Biochemist: Which surface of the target, an HPr-rel-A system PqqD family peptide chaperone, does this antibody Fv cover?

The target sequence: MSHIIKKNPPLSPLWSLASPAQLCIRVWEDDETAVVYDARSGDTHLIEPLGLAILSLLRDEPHNIASINLQLTSLYAPEDHVSIFDLIPTVLRDMHDVGLIVEIPA

The starting Fv: VH: EVQLVESGGGLVQPGGSLRLSCAASGFTPAISKVHWVRQAPGKGLEWVASIYLFVDNTYYADSVKGRFTISADTSKNTAYLQMNSLRAEDTAVYYCARAIYHSGTYYLAYWGQGTLVTVSS VL: DIQMTQSPSSLSASVGDRVTITCRASQSTRNGVAWYQQKPGKAPKLLIYSDDYLQSGVPSRFSGSRSGTDFTLTISSLQPEDFATYYCQQRSNGRLTFGQGTKVEIK

The predicted pose of the binder on its target:
Amino acid sequence: MSHIIKKNPPLSPLWSLASPAQLCIRVWEDDETAVVYDARSGDTHLIEPLGLAILSLLRDEPHNIASINLQLTSLYAPEDHVSIFDLIPTVLRDMHDVGLIVEIPA
Amino acid sequence: EVQLVESGGGLVQPGGSLRLSCAASGFTPAISKVHWVRQAPGKGLEWVASIYLFVDNTYYADSVKGRFTISADTSKNTAYLQMNSLRAEDTAVYYCARAIYHSGTYYLAYWGQGTLVTVSS
Amino acid sequence: DIQMTQSPSSLSASVGDRVTITCRASQSTRNGVAWYQQKPGKAPKLLIYSDDYLQSGVPSRFSGSRSGTDFTLTISSLQPEDFATYYCQQRSNGRLTFGQGTKVEIK
Repeated sequence: MSHIIKKNPPLSPLWSLASPAQLCIRVWEDDETAVVYDARSGDTHLIEPLGLAILSLLRDEPHNIASINLQLTSLYAPEDHVSIFDLIPTVLRDMHDVGLIVEIPA
Repeated sequence: EVQLVESGGGLVQPGGSLRLSCAASGFTPAISKVHWVRQAPGKGLEWVASIYLFVDNTYYADSVKGRFTISADTSKNTAYLQMNSLRAEDTAVYYCARAIYHSGTYYLAYWGQGTLVTVSS
Repeated sequence: DIQMTQSPSSLSASVGDRVTITCRASQSTRNGVAWYQQKPGKAPKLLIYSDDYLQSGVPSRFSGSRSGTDFTLTISSLQPEDFATYYCQQRSNGRLTFGQGTKVEIK
């Protein structure tokens, strides 16, 4: 009970696309799964619909987790909100680990 | 709140051209996919075109392929439908729409009020 | 493309009636069906998505179901505001297909 109130969520880094001109993204029509070819490394990555939604936000401007959550509220059915928002930190980490996104100073 | 506003409709002669706009607000500042759906007077709904702005993917109904071009300007949160070689059968109210996503697919939850295009001599 | 055959094209009903509208897809797909309501002079309004999920603000008298390639919209007790045209919609390969619509009229 001693920690039932949080004043603010922890600050998180701003995320941005690593090299937008060198990422080639193709979306499959049926499942909206994307394949990202990274011309810098020659690697190909399979990106699930949530990752694609995040990448589309980051193409417009940098975002932190809180602003990503806010933007995705209107894009997803309410039944999906808890599961989607719980996954976002993992999706960001995975995309960062493979070089698709970078952390920039807040 | 999400709002979509279509504009650019009007009267045009057969063979003419017209450009429709769909301005979105209430999204800070994302356009992922925009859809155009039309309805001829007294008729049902007909999907026309879609654009997935993040990737260079566009989709067209067979009835408009080669004549219509969908595009967007993400900095203005606005999509466009360039309509060329217009025919009488293109006369309709044109709606733009955006989706909610559920279970790996999407459904058109947000609609504008429509803009009327009349193709007549 | 998947064709969506909607029936009936129109029906007459009284307030309080149970109304059923059916769509049949020309082939099987994993994607769910959406149902839309449209009143004269207005944009369509999403009622049901993913076969049987109600959109926010939609009354519980509306329900949807699927059996194979057959999809059903049911209004359990028709209200005055439910007199409208209803459309089903399917998506495949990035393309959208609407049924022809069902006009629900006052008897």

Structural biologist: It spans a hydrophobic patch around Ile25, Val27 and Leu52, an acidic loop at Asp30, and the stretch from Gln71 to Asp80. All structures and binding outcomes here are computed, and none is measured. Antibody residues carry H: or L: for the heavy or light chain, target residues have no prefix, and numbering is sequential along each chain.

Biochemist: With the starting Fv as the reference, what does H:p.Tyr101Phe + L:p.Gly94Ser do?

Structural biologist: Predicted binding is essentially unchanged, and the reference is replaced only when a mutant beats it. Either ring in CDR-H3 lies against Leu75 and Tyr76, with backbone hydrogen bonds to Leu75 and Ala77, so the hydroxyl seems dispensable. L:Ser94, like the glycine, only grazes Glu29.

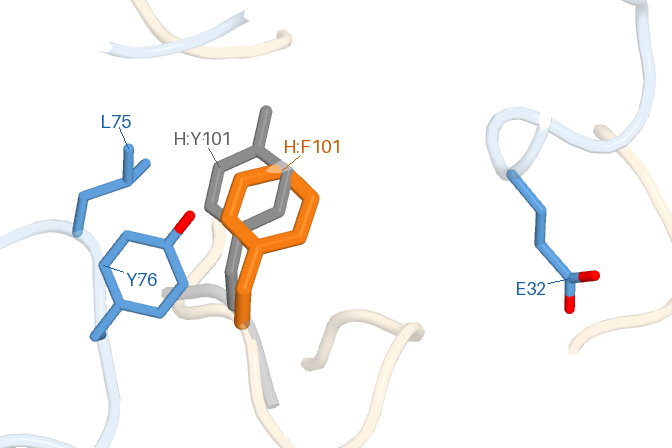
H:p.Tyr101Phe beside Glu32, Leu75 and Tyr76, with the old side chain gray, the new one orange and target residues blue. In every panel, a dashed line is a polar contact in that particular model; a bond that most other predictions lack is treated as absent in the text.

Biochemist: What about H:p.Ser103Trp + L:p.Arg30Lys?

Structural biologist: It scores about level with the reference. Despite its size, H:Trp103 merely brushes Asp80, as the serine does, and neither residue at L:30 engages the target steadily. Elsewhere, L:Gly94 gains a hydrogen bond to Asp30, while H:His102 stops resting on Ala77.

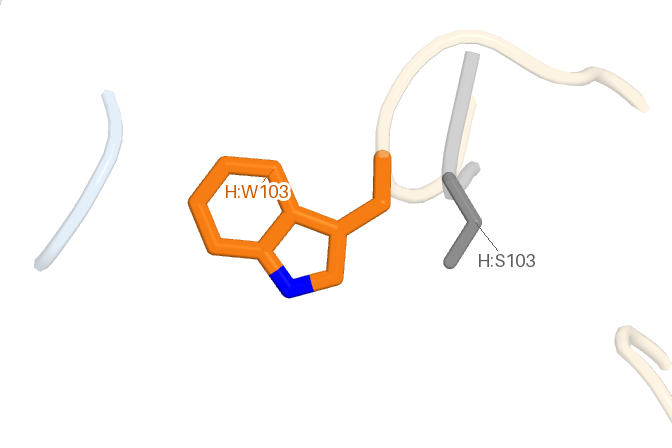
The site of H:p.Ser103Trp, with no target residue near enough to draw.

Biochemist: And H:p.Phe27Leu + H:p.Asn57Leu?

Structural biologist: The modelled interface deteriorates. H:Asn57 in CDR-H2 hydrogen-bonds to the backbone of Val27, in a target strand, which a leucine side chain cannot do. That is the likelier cause, since H:27 is peripheral before and after, but the mutations are not separated.

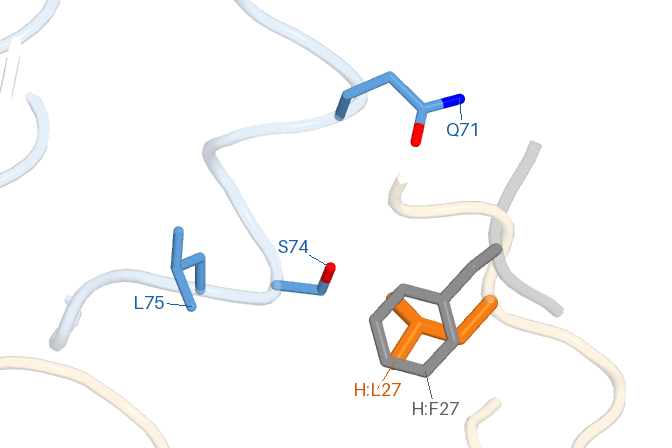
H:p.Phe27Leu near Gln71, Ser74 and Leu75.

Biochemist: How does L:p.Tyr49Asn + L:p.Gly94Asn fare?

Structural biologist: It is predicted to be harmless, with no gain. The framework residue L:Tyr49 touches Ala77 and hydrogen-bonds to Glu79, and the shorter asparagine does neither, suggesting that these contacts contribute little. L:Asn94 only skims Asp31.

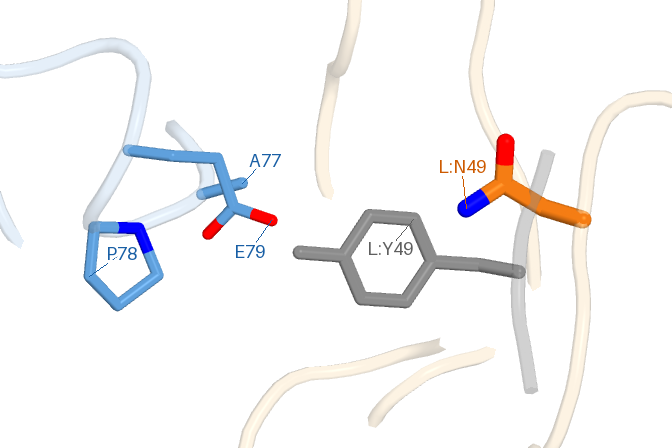
L:p.Tyr49Asn with Ala77, Pro78 and Glu79.

Biochemist: What happens with H:p.Leu53Val + H:p.Tyr110Ile?

Structural biologist: Predicted binding is reduced. Isoleucine lacks the hydroxyl of H:Tyr110, and the hydrogen bond to the Ser74 backbone disappears. H:Val53 loses a marginal contact with Arg59, while its neighbors loosen: H:Tyr52 leaves Val27, and H:Phe54 leaves Ile25 and Leu52. Either mutation could be responsible.

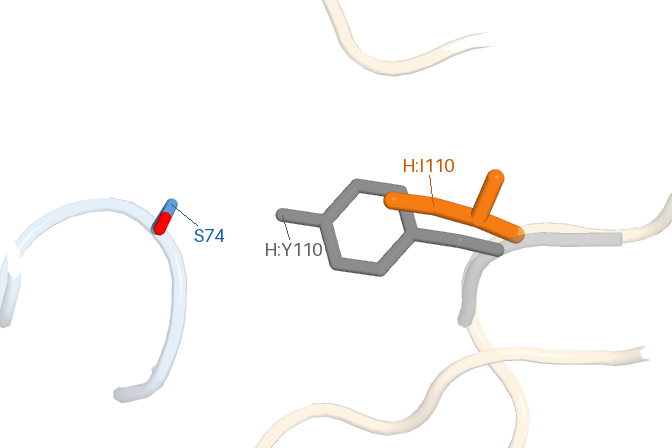
H:p.Tyr110Ile next to Ser74.

Biochemist: And two prolines in CDR-L3, L:p.Arg91Pro + L:p.Gly94Pro?

Structural biologist: The calculation has no clear preference. Neither proline holds the target, so the hydrogen bond from L:Arg91 to the Asp30 backbone goes. However, L:Asn93 now bonds to that backbone and H:Tyr59 meets Asp31, which may compensate.

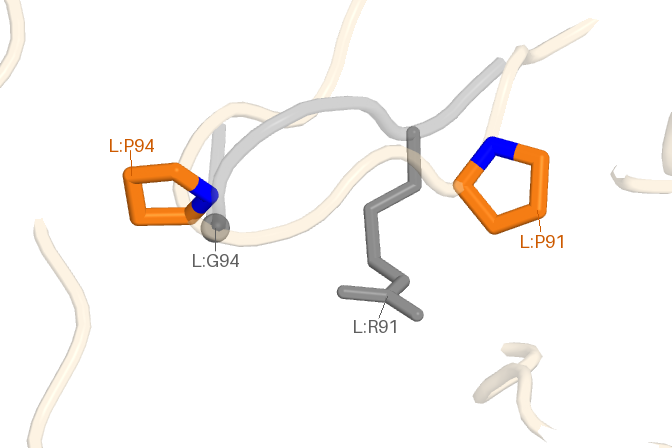
L:p.Arg91Pro + L:p.Gly94Pro, with the old binder overlaid on the new pose and no target residue close enough to show.

Biochemist: What comes of H:p.Pro29Ser + H:p.His102Arg?

Structural biologist: It scores far below the reference. H:His102 normally sits on Ala77 and hydrogen-bonds to Asp80, while H:Pro29 just reaches Gln71. Arginine might seem suited to an acidic neighbor, but the mutant cannot be placed reliably on the target, so no new contacts explain the drop.

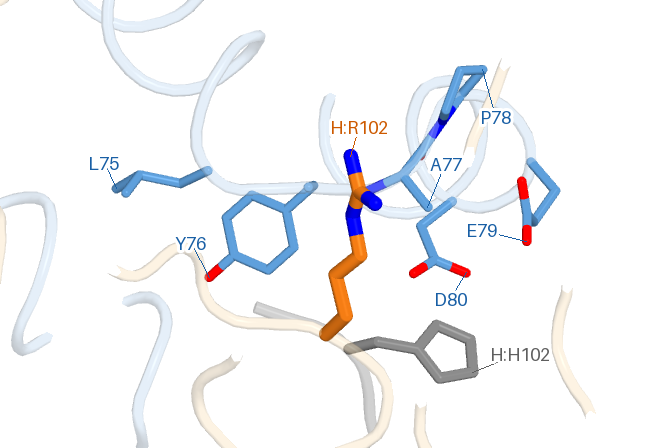
H:p.His102Arg along the stretch from Leu75 to Asp80.

Biochemist: How about H:p.Tyr101Trp + L:p.Arg91Glu?

Structural biologist: It is disfavored by the calculation, and its binding geometry is uncertain. Tryptophan may fit poorly where tyrosine meets Leu75 and Tyr76, or glutamate may be repelled where arginine meets Asp30. Since proline is tolerated at L:91, simply losing the arginine seems an insufficient explanation.

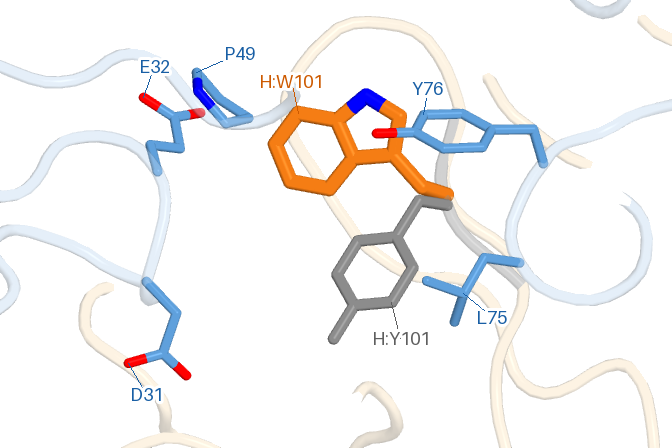
H:p.Tyr101Trp among Asp31, Glu32, Pro49, Leu75 and Tyr76.

Biochemist: And H:p.Ile100Arg + L:p.Ser92Arg?

Structural biologist: The modelled interface improves, and this mutant becomes the reference. H:Arg100 keeps the isoleucine's contacts with Leu75 and Ala77 and adds Tyr76, while H:Tyr110 settles against Ser74. Arginine's long side chain plausibly helps through packing, as no salt bridge appears. L:Arg92 has no stable contact, though an indirect contribution remains possible.

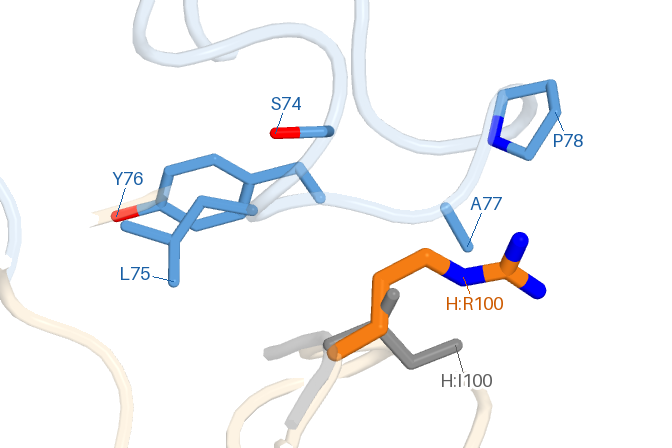
H:p.Ile100Arg with target residues Ser74 to Pro78.

Biochemist: What does H:p.Phe54Asn + H:p.Tyr110Ile do?

Structural biologist: Predicted binding is sharply reduced, with no dependable placement of the Fv. In the reference, H:Phe54 nestles among Ile25, Leu52, Leu55, Ser56 and Arg59, between a strand and a helix. Small, polar asparagine probably cannot fill that largely hydrophobic site, and removing the tyrosine that holds Ser74 may add to the damage.

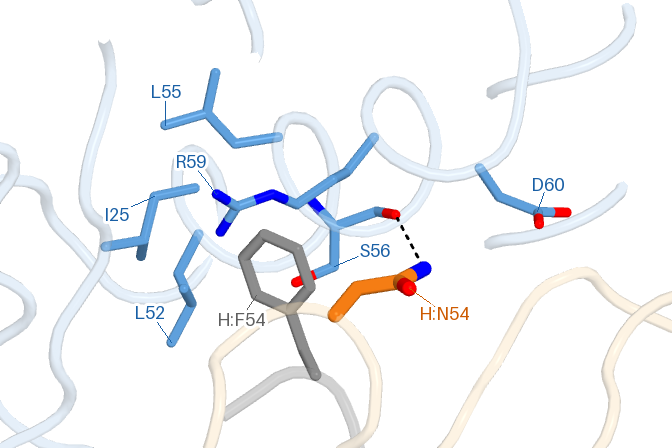
H:p.Phe54Asn amid Ile25, Leu52, Leu55, Ser56, Arg59 and Asp60.

Biochemist: What about H:p.Ser32Arg + H:p.Tyr110Arg?

Structural biologist: The pair is predicted to be very harmful. H:Ser32 lies at the edge of Leu75, where arginine might be crowded, and the other arginine may not reproduce the tyrosine's hold on Ser74. Both ideas are tentative, because the mutant complex is too uncertain to interpret.

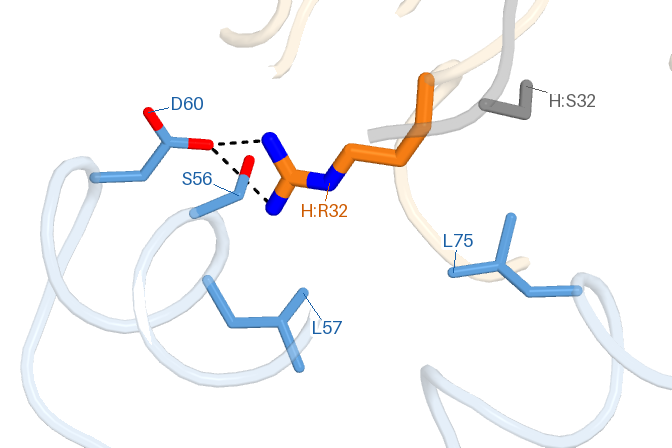
H:p.Ser32Arg near Ser56, Leu57, Asp60 and Leu75.

Biochemist: How does H:p.Pro29Ala + H:p.Arg100Val compare?

Structural biologist: The calculation strongly disfavors it. H:Ala29 trades Leu75 for contact and a backbone hydrogen bond with Gln71. H:Val100 keeps Tyr76 and Ala77 but loses packing against Leu75, as does H:Tyr101. Uncovering that leucine and breaking the bond from H:Asn57 to Val27 may outweigh new hydrogen bonds to Asp31 and Asp80.

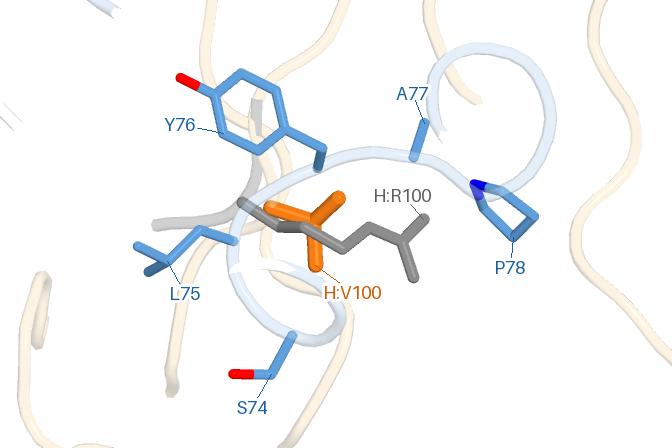
H:p.Arg100Val beside the segment from Ser74 to Pro78.

Biochemist: And H:p.Ala30Ser + H:p.Leu53Ala?

Structural biologist: It scores above the reference, so both mutations are carried forward. In CDR-H1, alanine hardly reaches Asp60, whereas H:Ser30 offers a hydroxyl and hydrogen-bonds to this helix residue, a plausible source of the gain. H:53 has no persistent contact before or after, and H:Tyr59 parts from Glu29.

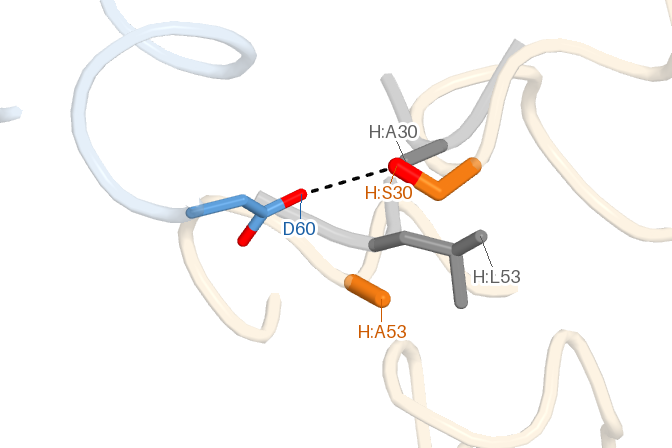
H:p.Ala30Ser + H:p.Leu53Ala, shown with Asp60.

Biochemist: What happens with H:p.Pro29Ile + H:p.His102Lys?

Structural biologist: Predicted binding is improved, making this the reference. H:Lys102 retains the Ala77 contact and forms a salt bridge with Asp80. H:Ile29 gives up the proline's contacts with Ser74 and Leu75, but H:Thr28 gains contacts with Asp60 and Gln71, and H:Arg98 bonds to the Ser74 backbone. The salt bridge may help, yet charge cannot be the whole story, given the steep drop with arginine here and serine at H:29.

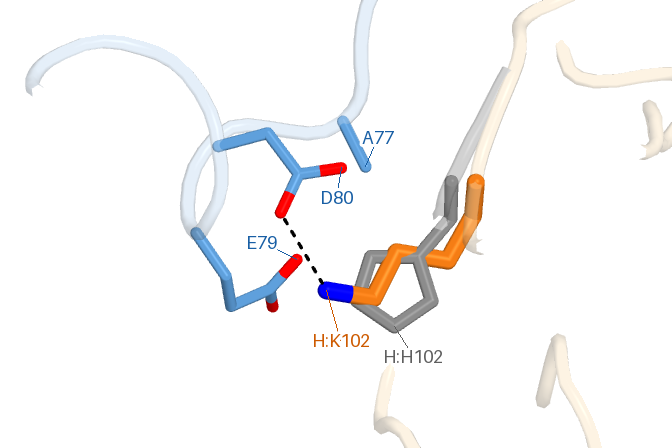
H:p.His102Lys with Ala77, Glu79 and Asp80.

Biochemist: How about H:p.Phe54Ile + H:p.Val55Trp?

Structural biologist: This mutant scores below the reference. H:Ile54 loses Ile25, Leu52 and Leu55, while H:Trp55 covers them all, keeps the valine's Val27 contact and hydrogen-bonds to Ser56. The patch stays occupied, but H:Ser30 loses its bond to Asp60 and H:Thr28 its backbone bond to Gln71. Filling the site from the adjacent position may displace CDR-H1.

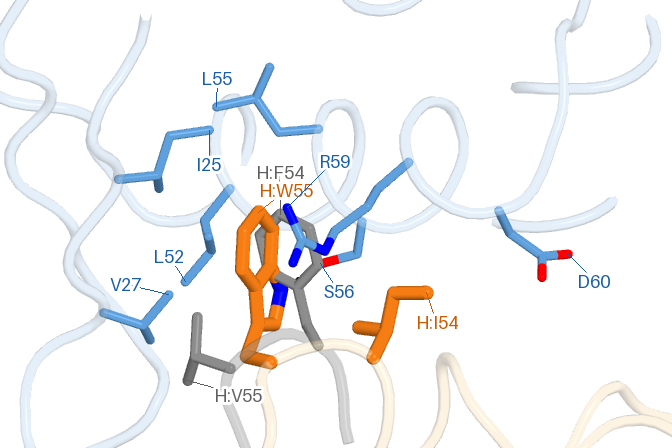
H:p.Phe54Ile + H:p.Val55Trp with Ile25, Val27, Leu52, Leu55, Ser56, Arg59 and Asp60.

Biochemist: And H:p.Ser32Val + L:p.Arg92Lys?

Structural biologist: Predicted binding stays about the same, so neither is kept. H:Val32 makes fuller contact with Leu75 than serine does, and H:Ile31 reaches Ser56, but lost packing at Ser74 and a lost backbone bond to Gln71 may offset that. Either basic residue at L:92 only grazes Asp30.

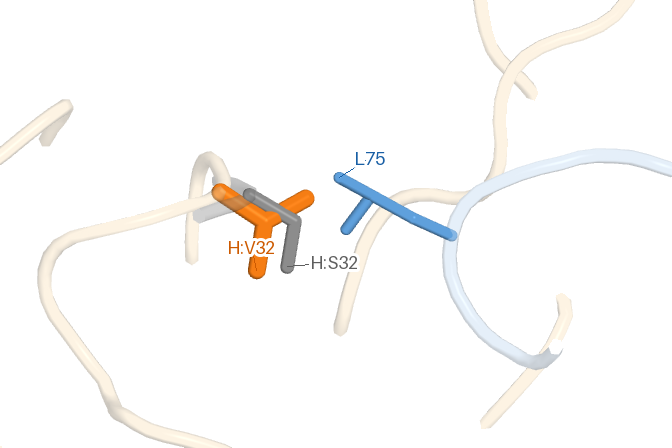
H:p.Ser32Val next to Leu75.

Biochemist: Which design comes out best overall?

Structural biologist: The one carrying H:p.Pro29Ile + H:p.Ala30Ser + H:p.Leu53Ala + H:p.Ile100Arg + H:p.His102Lys + L:p.Ser92Arg. It scores far above the starting Fv, and its interface is modelled with confidence.

Its sequence: VH: EVQLVESGGGLVQPGGSLRLSCAASGFTISISKVHWVRQAPGKGLEWVASIYAFVDNTYYADSVKGRFTISADTSKNTAYLQMNSLRAEDTAVYYCARARYKSGTYYLAYWGQGTLVTVSS VL: DIQMTQSPSSLSASVGDRVTITCRASQSTRNGVAWYQQKPGKAPKLLIYSDDYLQSGVPSRFSGSRSGTDFTLTISSLQPEDFATYYCQQRRNGRLTFGQGTKVEIK

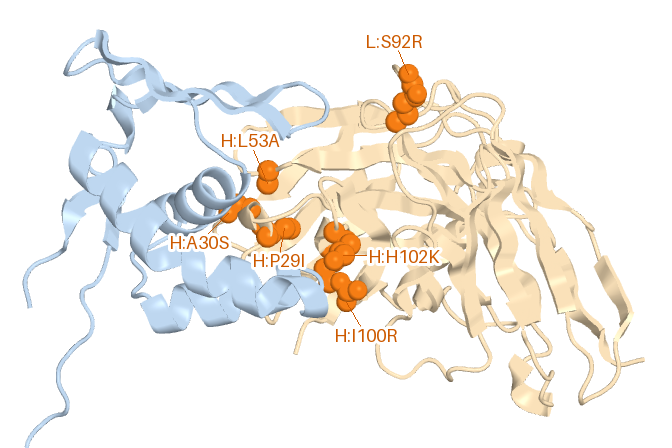
The whole final complex, with the target pale blue, the binder pale orange and side chains that differ from the start as orange spheres.

Biochemist: So what does this target want from a binder?

Structural biologist: The predictions favor two main heavy-chain anchors. In CDR-H2, aromatic H:Phe54 fills the hydrophobic patch, flanked by H:Tyr52 and compact H:Val55, while polar H:Asn57 bonds to the Val27 backbone. In CDR-H3, tyrosine or phenylalanine at H:101 pairs its backbone with Leu75 and Ala77, long H:Arg100 lies alongside, and H:Arg98 and H:Tyr110 hold Ser74.

Around these anchors, the favored design gives the target's acids partners: a hydroxyl at H:30 for Asp60, lysine at H:102 for Asp80, and H:Lys33 and L:Arg91 for Asp30 to Glu32. The light chain appears more forgiving, tolerating changes at L:49 and L:94, and even proline at L:91.

Because the mutations come in pairs, individual credit and blame remain inferences. With that caveat, the predictions argue against removing the ring at H:54 or H:110, putting leucine at H:57 or valine at H:100, and combining tryptophan at H:101 with a negative charge facing the acidic loop.